# Reading mutations in an antibody against ribosomal protein eL8

The antibody covered a mostly helical patch of large ribosomal subunit protein eL8, together with neighboring loops and the start of the chain. This surface offered proline and tyrosine rings interspersed with acidic and basic side chains.

Target sequence: MEKSYVKFETPEDVSQKALDLVESSYRTGKVKKGTNEVIKSIERGESKLVVIAEDVNPPEVVYYLPSLCEDKKVPYVYVKKKADLGSKVGIASAASVSIVDYGKNEELYKSIVSALEQIKK

Starting antibody Fv, heavy and light variable domains: VH: QVQLVQSGAEVKKPGASVKVSCKAFGYTFTDNSIHWVRQAPGQGLEWVGWITPIRGETRYAQKFQGRVTMTRDTSISTAYMELSRLRSDDTAVYYCARRSLDLDYGGVSWGQGTMVTVSS VL: DIQMTQSPSSVSASVGDRVTIACQASQYINDYLNWYQQRPGKAPQLLIYKADSLESGVPSRFSGSGSGTDFTLTINSLQPEDFATYYCQQTNDVPYTFGGGTKLEIK

Predicted starting complex, target first:
Amino acid sequence: MEKSYVKFETPEDVSQKALDLVESSYRTGKVKKGTNEVIKSIERGESKLVVIAEDVNPPEVVYYLPSLCEDKKVPYVYVKKKADLGSKVGIASAASVSIVDYGKNEELYKSIVSALEQIKK
Amino acid sequence: QVQLVQSGAEVKKPGASVKVSCKAFGYTFTDNSIHWVRQAPGQGLEWVGWITPIRGETRYAQKFQGRVTMTRDTSISTAYMELSRLRSDDTAVYYCARRSLDLDYGGVSWGQGTMVTVSS
Amino acid sequence: DIQMTQSPSSVSASVGDRVTIACQASQYINDYLNWYQQRPGKAPQLLIYKADSLESGVPSRFSGSGSGTDFTLTINSLQPEDFATYYCQQTNDVPYTFGGGTKLEIK
């Protein structure tokens, strides 16, 4: 199933890498969770990567995140379930997460961004 | 207590425009989306579009694209829907409805409706 | 667009009866489906959200079930105030389309 805010198909291995980066960045770096905090991080230029769940309801919670990320030149990626995303940041579910500081996880970050660049081409 | 109060009934000629207002009470206006839904006499419900008040982002059903404009004024917690180039088949009751962005699934409240009649 | 097919278009029943109303989506929508009641001359009111969750203040004789593409609204022990038209709406993606409605007439 594909919702209109899902702008591209994310390969399963890239989605798993994104979940791993969120989890490790939560432990050793800095992440923002919650729609208002995610938006603020993008607008302030703090965000390195935005991770968006594909099963968000209502969709308008995240509907404008792709265009905001594109305007601010922030990479964004999808994961299938908000429950999986939330579990990585210590809550029941998360519609989106912003990675502000990936800490020591630069190689994983670069792998994700490189894969995203290939998908967008 | 959540309440949406809409502007009064309108009678318009074909080719004119109408602007319906929807003033919100009892909740944080910018934490919710506003949807517009219409119902022609004796007919079912038809989704027109939504606006998110915090950023003013809009999305319209394809059949209204180019004729409908949704706006808001956050200082008075009011949403607006303007429909242009009116036709007789635009005759309907127009509802605004609030949907909470803080709640995943519930929290839908409706305005009382605004009758718009388009006749020669 | 996701099309919602609602059946029956009308039903007559007596007070105390059990009534079921069906709604089918043209594609998979998980459980992102709301049910509304609209009494004559009134705005619609939310009954059920996310297929099976009862809105606050709605009597427990109302229930919803289903996921994927097939959904039902059930009214147990029908009351005179349940005379209304019922609509399903998918909330999975824009446009948030409604079913055609089911008019419930009380004998």

The structures and binding outcomes here were all estimated by computation, and none was measured. Numbering runs sequentially along each chain, without an antibody numbering scheme. Antibody residues are labeled heavy or light, and all others belong to the target.

In the starting model, target E60 was hydrogen-bonded to heavy S33, heavy H35 and light Y96. CDR-H2 lay against target Y63 and Y64, CDR-H3 reached P58 and K82, and CDR-L3 met K3 and S4. Each candidate was made from the baseline, meaning the best design so far, and compared with it.

## Light D93N

The light D93N candidate was predicted to associate with the target far less readily than the baseline. In CDR-L3, the aspartate had rested against target K3 and S4, hydrogen-bonding to both the backbone and side chain of S4. Asparagine has nearly the same shape but no charge, so the mutation may have removed an attraction to the lysine. No reliable pose emerged to check this, and the aspartate stayed.

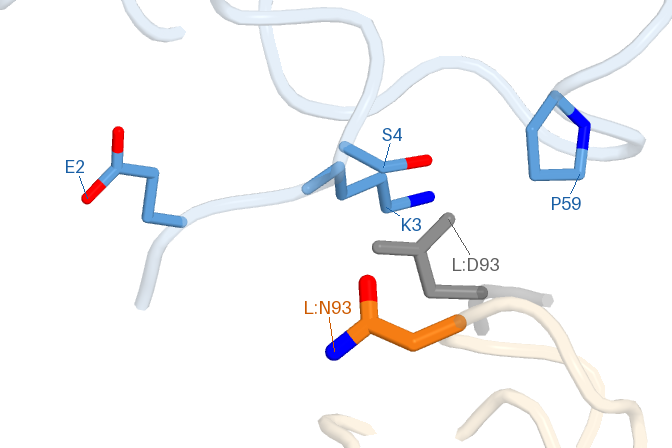
Light D93N overlaid on the baseline pose near target E2, K3, S4 and P59, with the old side chain gray, the new one orange and target residues blue. Here and below, any dashes link polar atoms that lie close in one sampled model; the text counts only contacts that most of the models share.

## Heavy D104F

Modeled engagement of the target was essentially unchanged by heavy D104F. The CDR-H3 aspartate had formed a salt bridge with target K82, whereas phenylalanine only grazed S93. Elsewhere, heavy R99 gained a salt bridge to target E60, and the backbone of light T91 gained a hydrogen bond to N57. These may have offset the loss. The mutation was not kept.

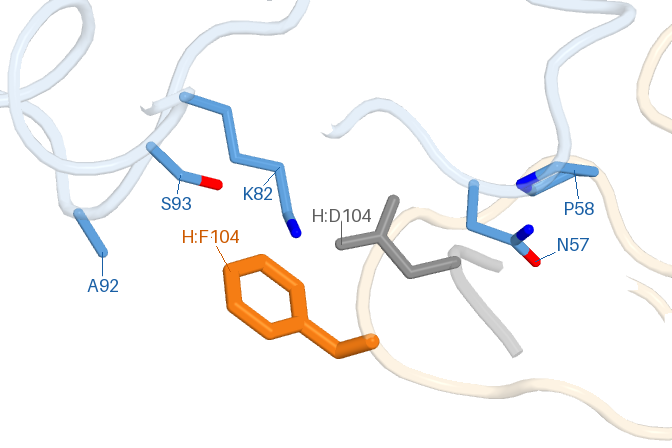
Heavy D104F with target N57, P58, K82, A92 and S93.

## Heavy S100M

The heavy S100M candidate was predicted to be a far worse binder than the baseline. This CDR-H3 serine had only brushed target P58, yet with methionine the antibody could not be placed reliably. So faint a contact did not explain the drop, though a longer side chain might have disturbed the loop. Serine was retained.

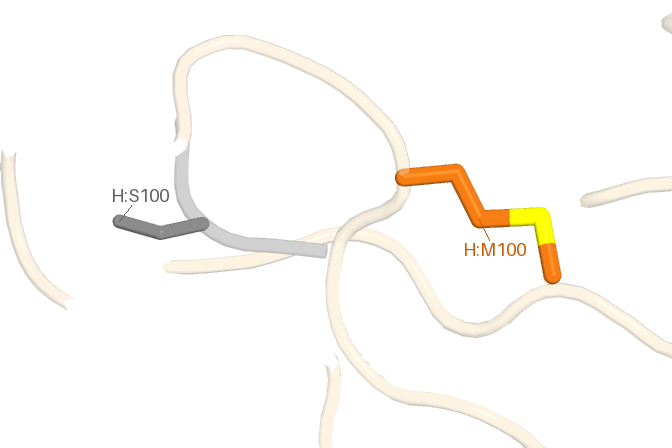
Heavy S100M overlaid on the baseline pose, with no target residue near enough to draw.

## Heavy R99H

Heavy R99H appeared beneficial to predicted binding. The CDR-H3 arginine had leaned on target P58, while histidine just reached E60. Contacts also shifted in CDR-H2: heavy I54 met target N36, heavy R55 moved from Y64 to L68, and the backbone of heavy T58 hydrogen-bonded to Y64. Replacing a flexible, charged side chain with a largely neutral ring may have let the antibody seat better. This candidate became the baseline.

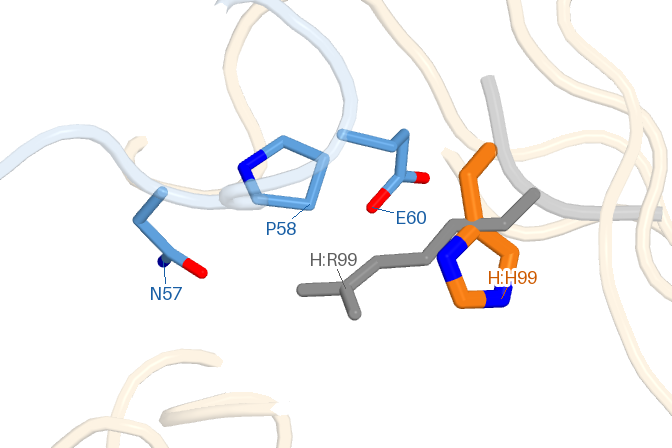
Heavy R99H with target N57, P58 and E60.

## Heavy W50R

As a result of heavy W50R, predicted affinity fell sharply. The CDR-H2 tryptophan had lain across target E60, Y63 and Y64, and the arginine candidate gave no trustworthy pose. A positive charge near a glutamate can look attractive, but it probably could not replace the broad surface of the indole ring. The baseline stood.

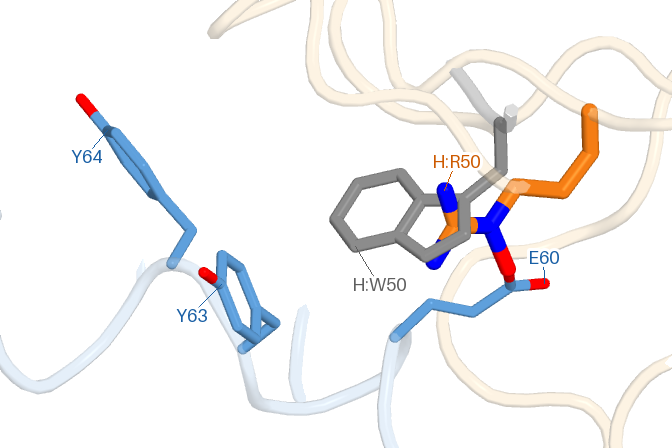
Heavy W50R with target E60, Y63 and Y64.

## Heavy L103Y

In this antibody, heavy L103Y reduced predicted binding. The CDR-H3 leucine had nestled against target N57 and P58, with a backbone-to-backbone hydrogen bond to N57. Tyrosine kept only the packing against N57, while heavy I54 lost target N36 and heavy R55 lost L68. The larger ring may have displaced the loop, which is one way a side chain can cost a backbone bond. Leucine stayed.

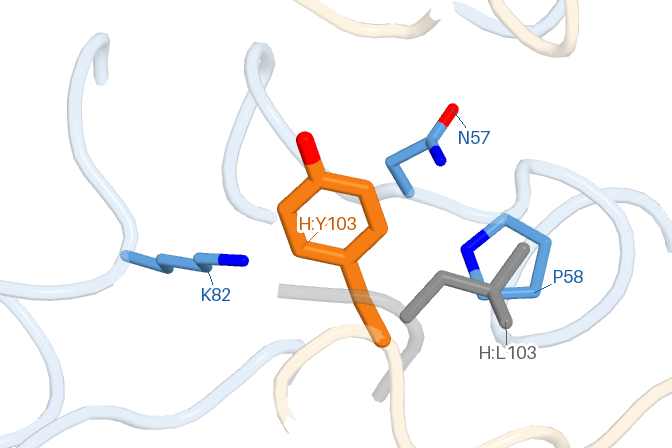
Heavy L103Y with target N57, P58 and K82.

## Heavy T52N

The heavy T52N candidate was expected to associate far less readily than the baseline. The CDR-H2 threonine had sat against target E60, which asparagine scarcely reached. Heavy R55 left target I39 and L68 for Y64, and heavy T58 lost its backbone hydrogen bond to Y64. Threonine's compact, branched shape may have helped position the whole loop. The mutation was dropped.

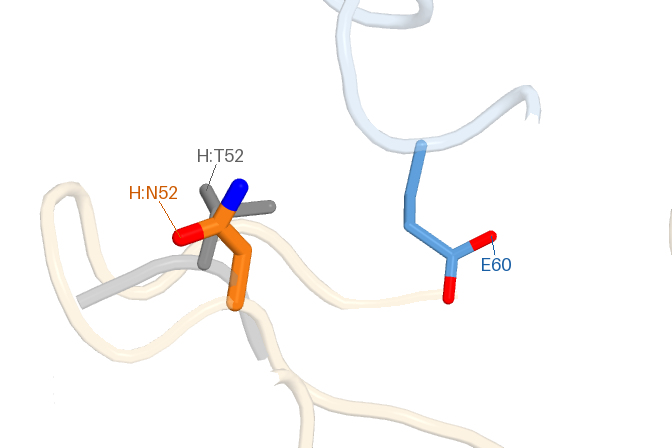
Heavy T52N with target E60.

## Heavy R59F

Modeled engagement of the target intensified with heavy R59F. The CDR-H2 arginine had both hydrogen-bonded to target Y63 and rested against it, and phenylalanine kept just the packing. An aromatic ring plausibly suited the tyrosine better, since it can be buried without the cost of stripping water from a charge. The mutation joined heavy R99H in the baseline.

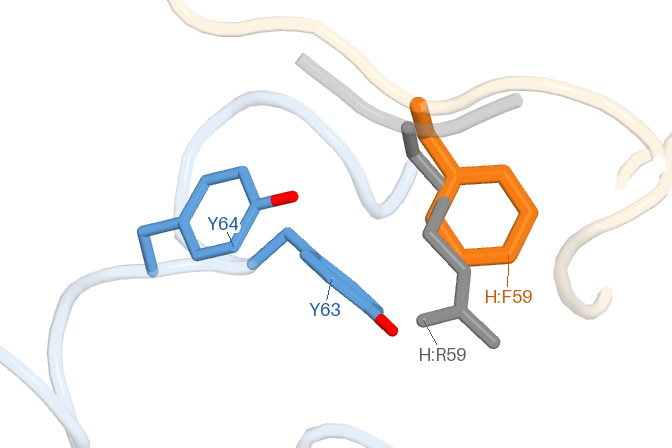
Heavy R59F with target Y63 and Y64.

## Heavy L103Y revisited

Against the updated baseline, the heavy L103Y candidate was again predicted to be a worse binder. Leucine's backbone hydrogen bond to target N57 disappeared, and its packing against N57 and P58 dwindled to glancing contact. No contacts were lost elsewhere this time, which suggested a local misfit. The baseline did not change.

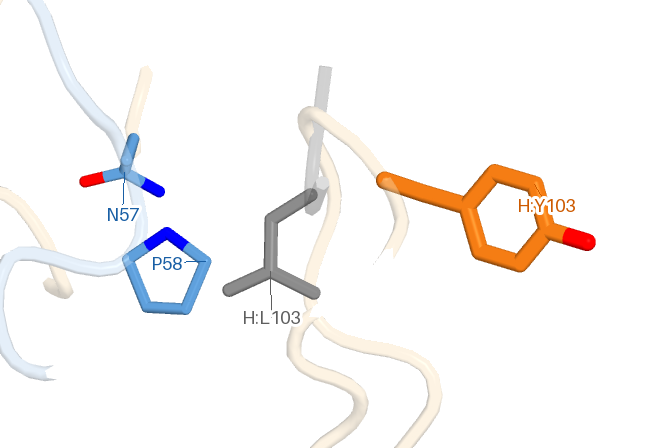
Heavy L103Y with target N57 and P58.

## Light D93N revisited

Light D93N again appeared strongly detrimental to predicted binding. This time a pose was available, and asparagine preserved the packing against target K3 and S4 as well as the hydrogen bonds to S4. The contacts therefore did not explain the result. Loss of negative charge near K3 remained a reasonable inference, and aspartate was kept.

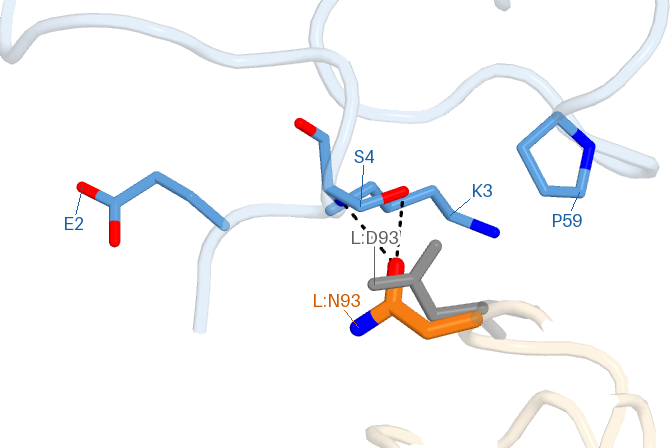
Light D93N with target E2, K3, S4 and P59.

## Light D93L

With light D93L, computed affinity dropped steeply. No dependable pose showed what became of the contacts with target K3 and S4. Leucine offers neither a charge nor side-chain hydrogen bonds, and the missing charge was a feature it shared with asparagine. This candidate was also set aside.

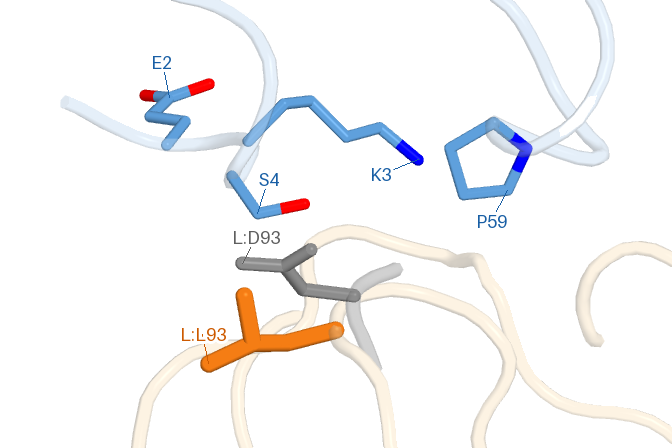
Light D93L overlaid on the baseline pose near target E2, K3, S4 and P59.

## Heavy S100P

Heavy S100P reduced this antibody's predicted binding. Proline skimmed target P58 just as serine had, so the contacts offered no explanation. Proline restricts the backbone and methionine adds bulk, and either could have upset a CDR-H3 shape that suited a small residue. Serine remained.

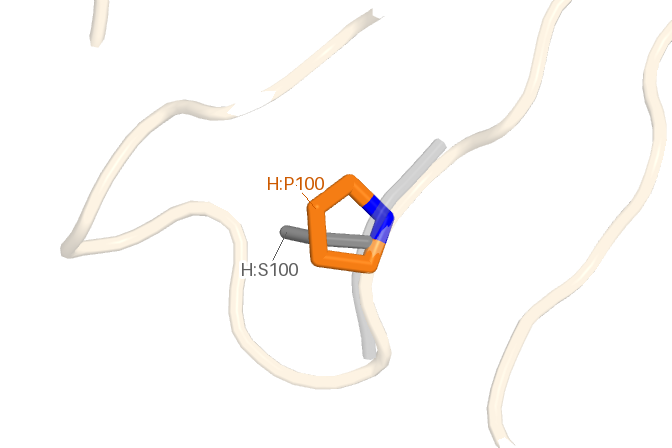
Heavy S100P, with no target residue near enough to draw.

## Heavy E57F

The heavy E57F candidate was predicted to associate more readily than the baseline. Both glutamate and phenylalanine lay against target Y64 from this CDR-H2 position, so the partner was unchanged. A nonpolar ring probably matched the tyrosine better than a charged side chain did, echoing heavy R59F beside Y63. The mutation was carried forward.

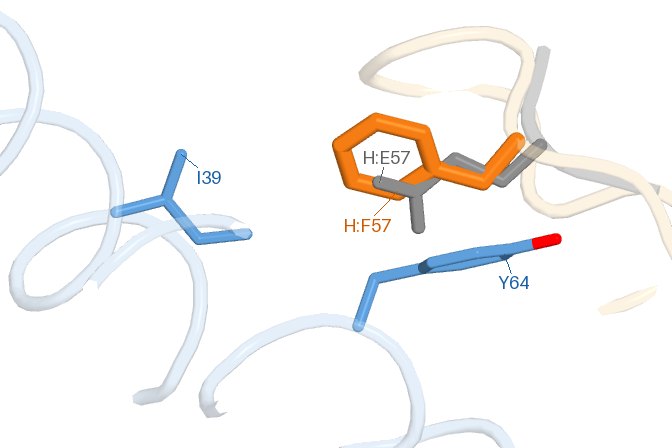
Heavy E57F with target I39 and Y64.

## Heavy H99W

Modeled engagement strengthened with heavy H99W. Histidine had made only marginal contact with target E60, whereas tryptophan settled against P58, and aromatic faces often pair well with proline rings. Light Y28 also gained contact with target E2, and light N92 hydrogen-bonded to the E2 backbone, so the benefit may not have been wholly local. Tryptophan replaced histidine in the baseline.

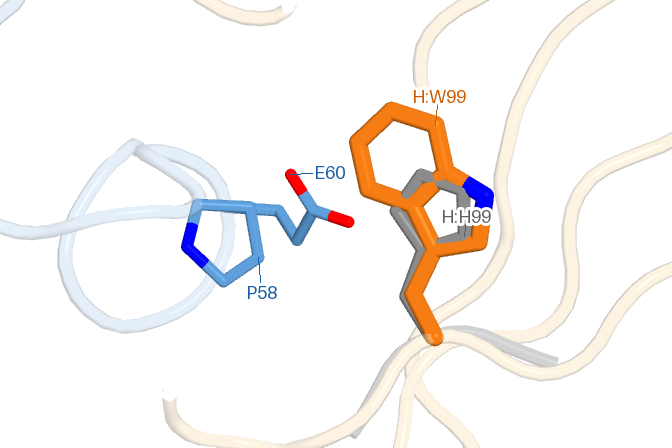
Heavy H99W with target P58 and E60.

## Heavy E57F/R59F/R99W

The best design overall differed from the start by heavy E57F/R59F/R99W. It was predicted to bind far better than the starting antibody, and its interface was modeled with confidence.

Final sequence: VH: QVQLVQSGAEVKKPGASVKVSCKAFGYTFTDNSIHWVRQAPGQGLEWVGWITPIRGFTFYAQKFQGRVTMTRDTSISTAYMELSRLRSDDTAVYYCARWSLDLDYGGVSWGQGTMVTVSS VL: DIQMTQSPSSVSASVGDRVTIACQASQYINDYLNWYQQRPGKAPQLLIYKADSLESGVPSRFSGSGSGTDFTLTINSLQPEDFATYYCQQTNDVPYTFGGGTKLEIK

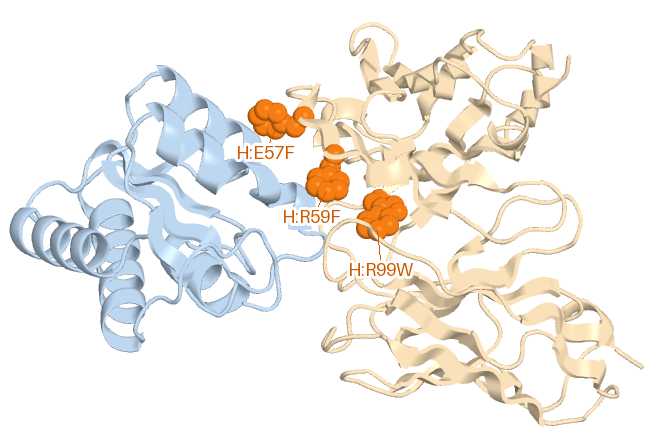
The whole final complex, with the target pale blue, the antibody pale orange and the side chains of heavy E57F/R59F/R99W as orange spheres.

## What this target wanted from a binder

The predictions favored aromatic side chains against the target's exposed rings: heavy F57 on Y64, heavy F59 on Y63 and heavy W99 on P58, each at a position that began with a charge. They also favored keeping heavy W50 across target E60, Y63 and Y64.

Polar contacts accompanied this packing. Light D93 was strongly preferred beside target K3 and S4, probably for its charge. Heavy S33, heavy H35 and light Y96 hydrogen-bonded to target E60, and heavy R55 formed a salt bridge with E43, although no mutation tested those positions. Heavy D104, paired with target K82, tolerated phenylalanine without benefit.

Extra bulk was not welcome everywhere. The predictions favored small serine at heavy 100, branched threonine at heavy 52, and leucine at heavy 103 with its backbone bond to target N57. They argued against methionine or proline at heavy 100, asparagine at heavy 52, tyrosine at heavy 103, arginine at heavy 50, and neutral replacements for light D93, even one of nearly identical shape.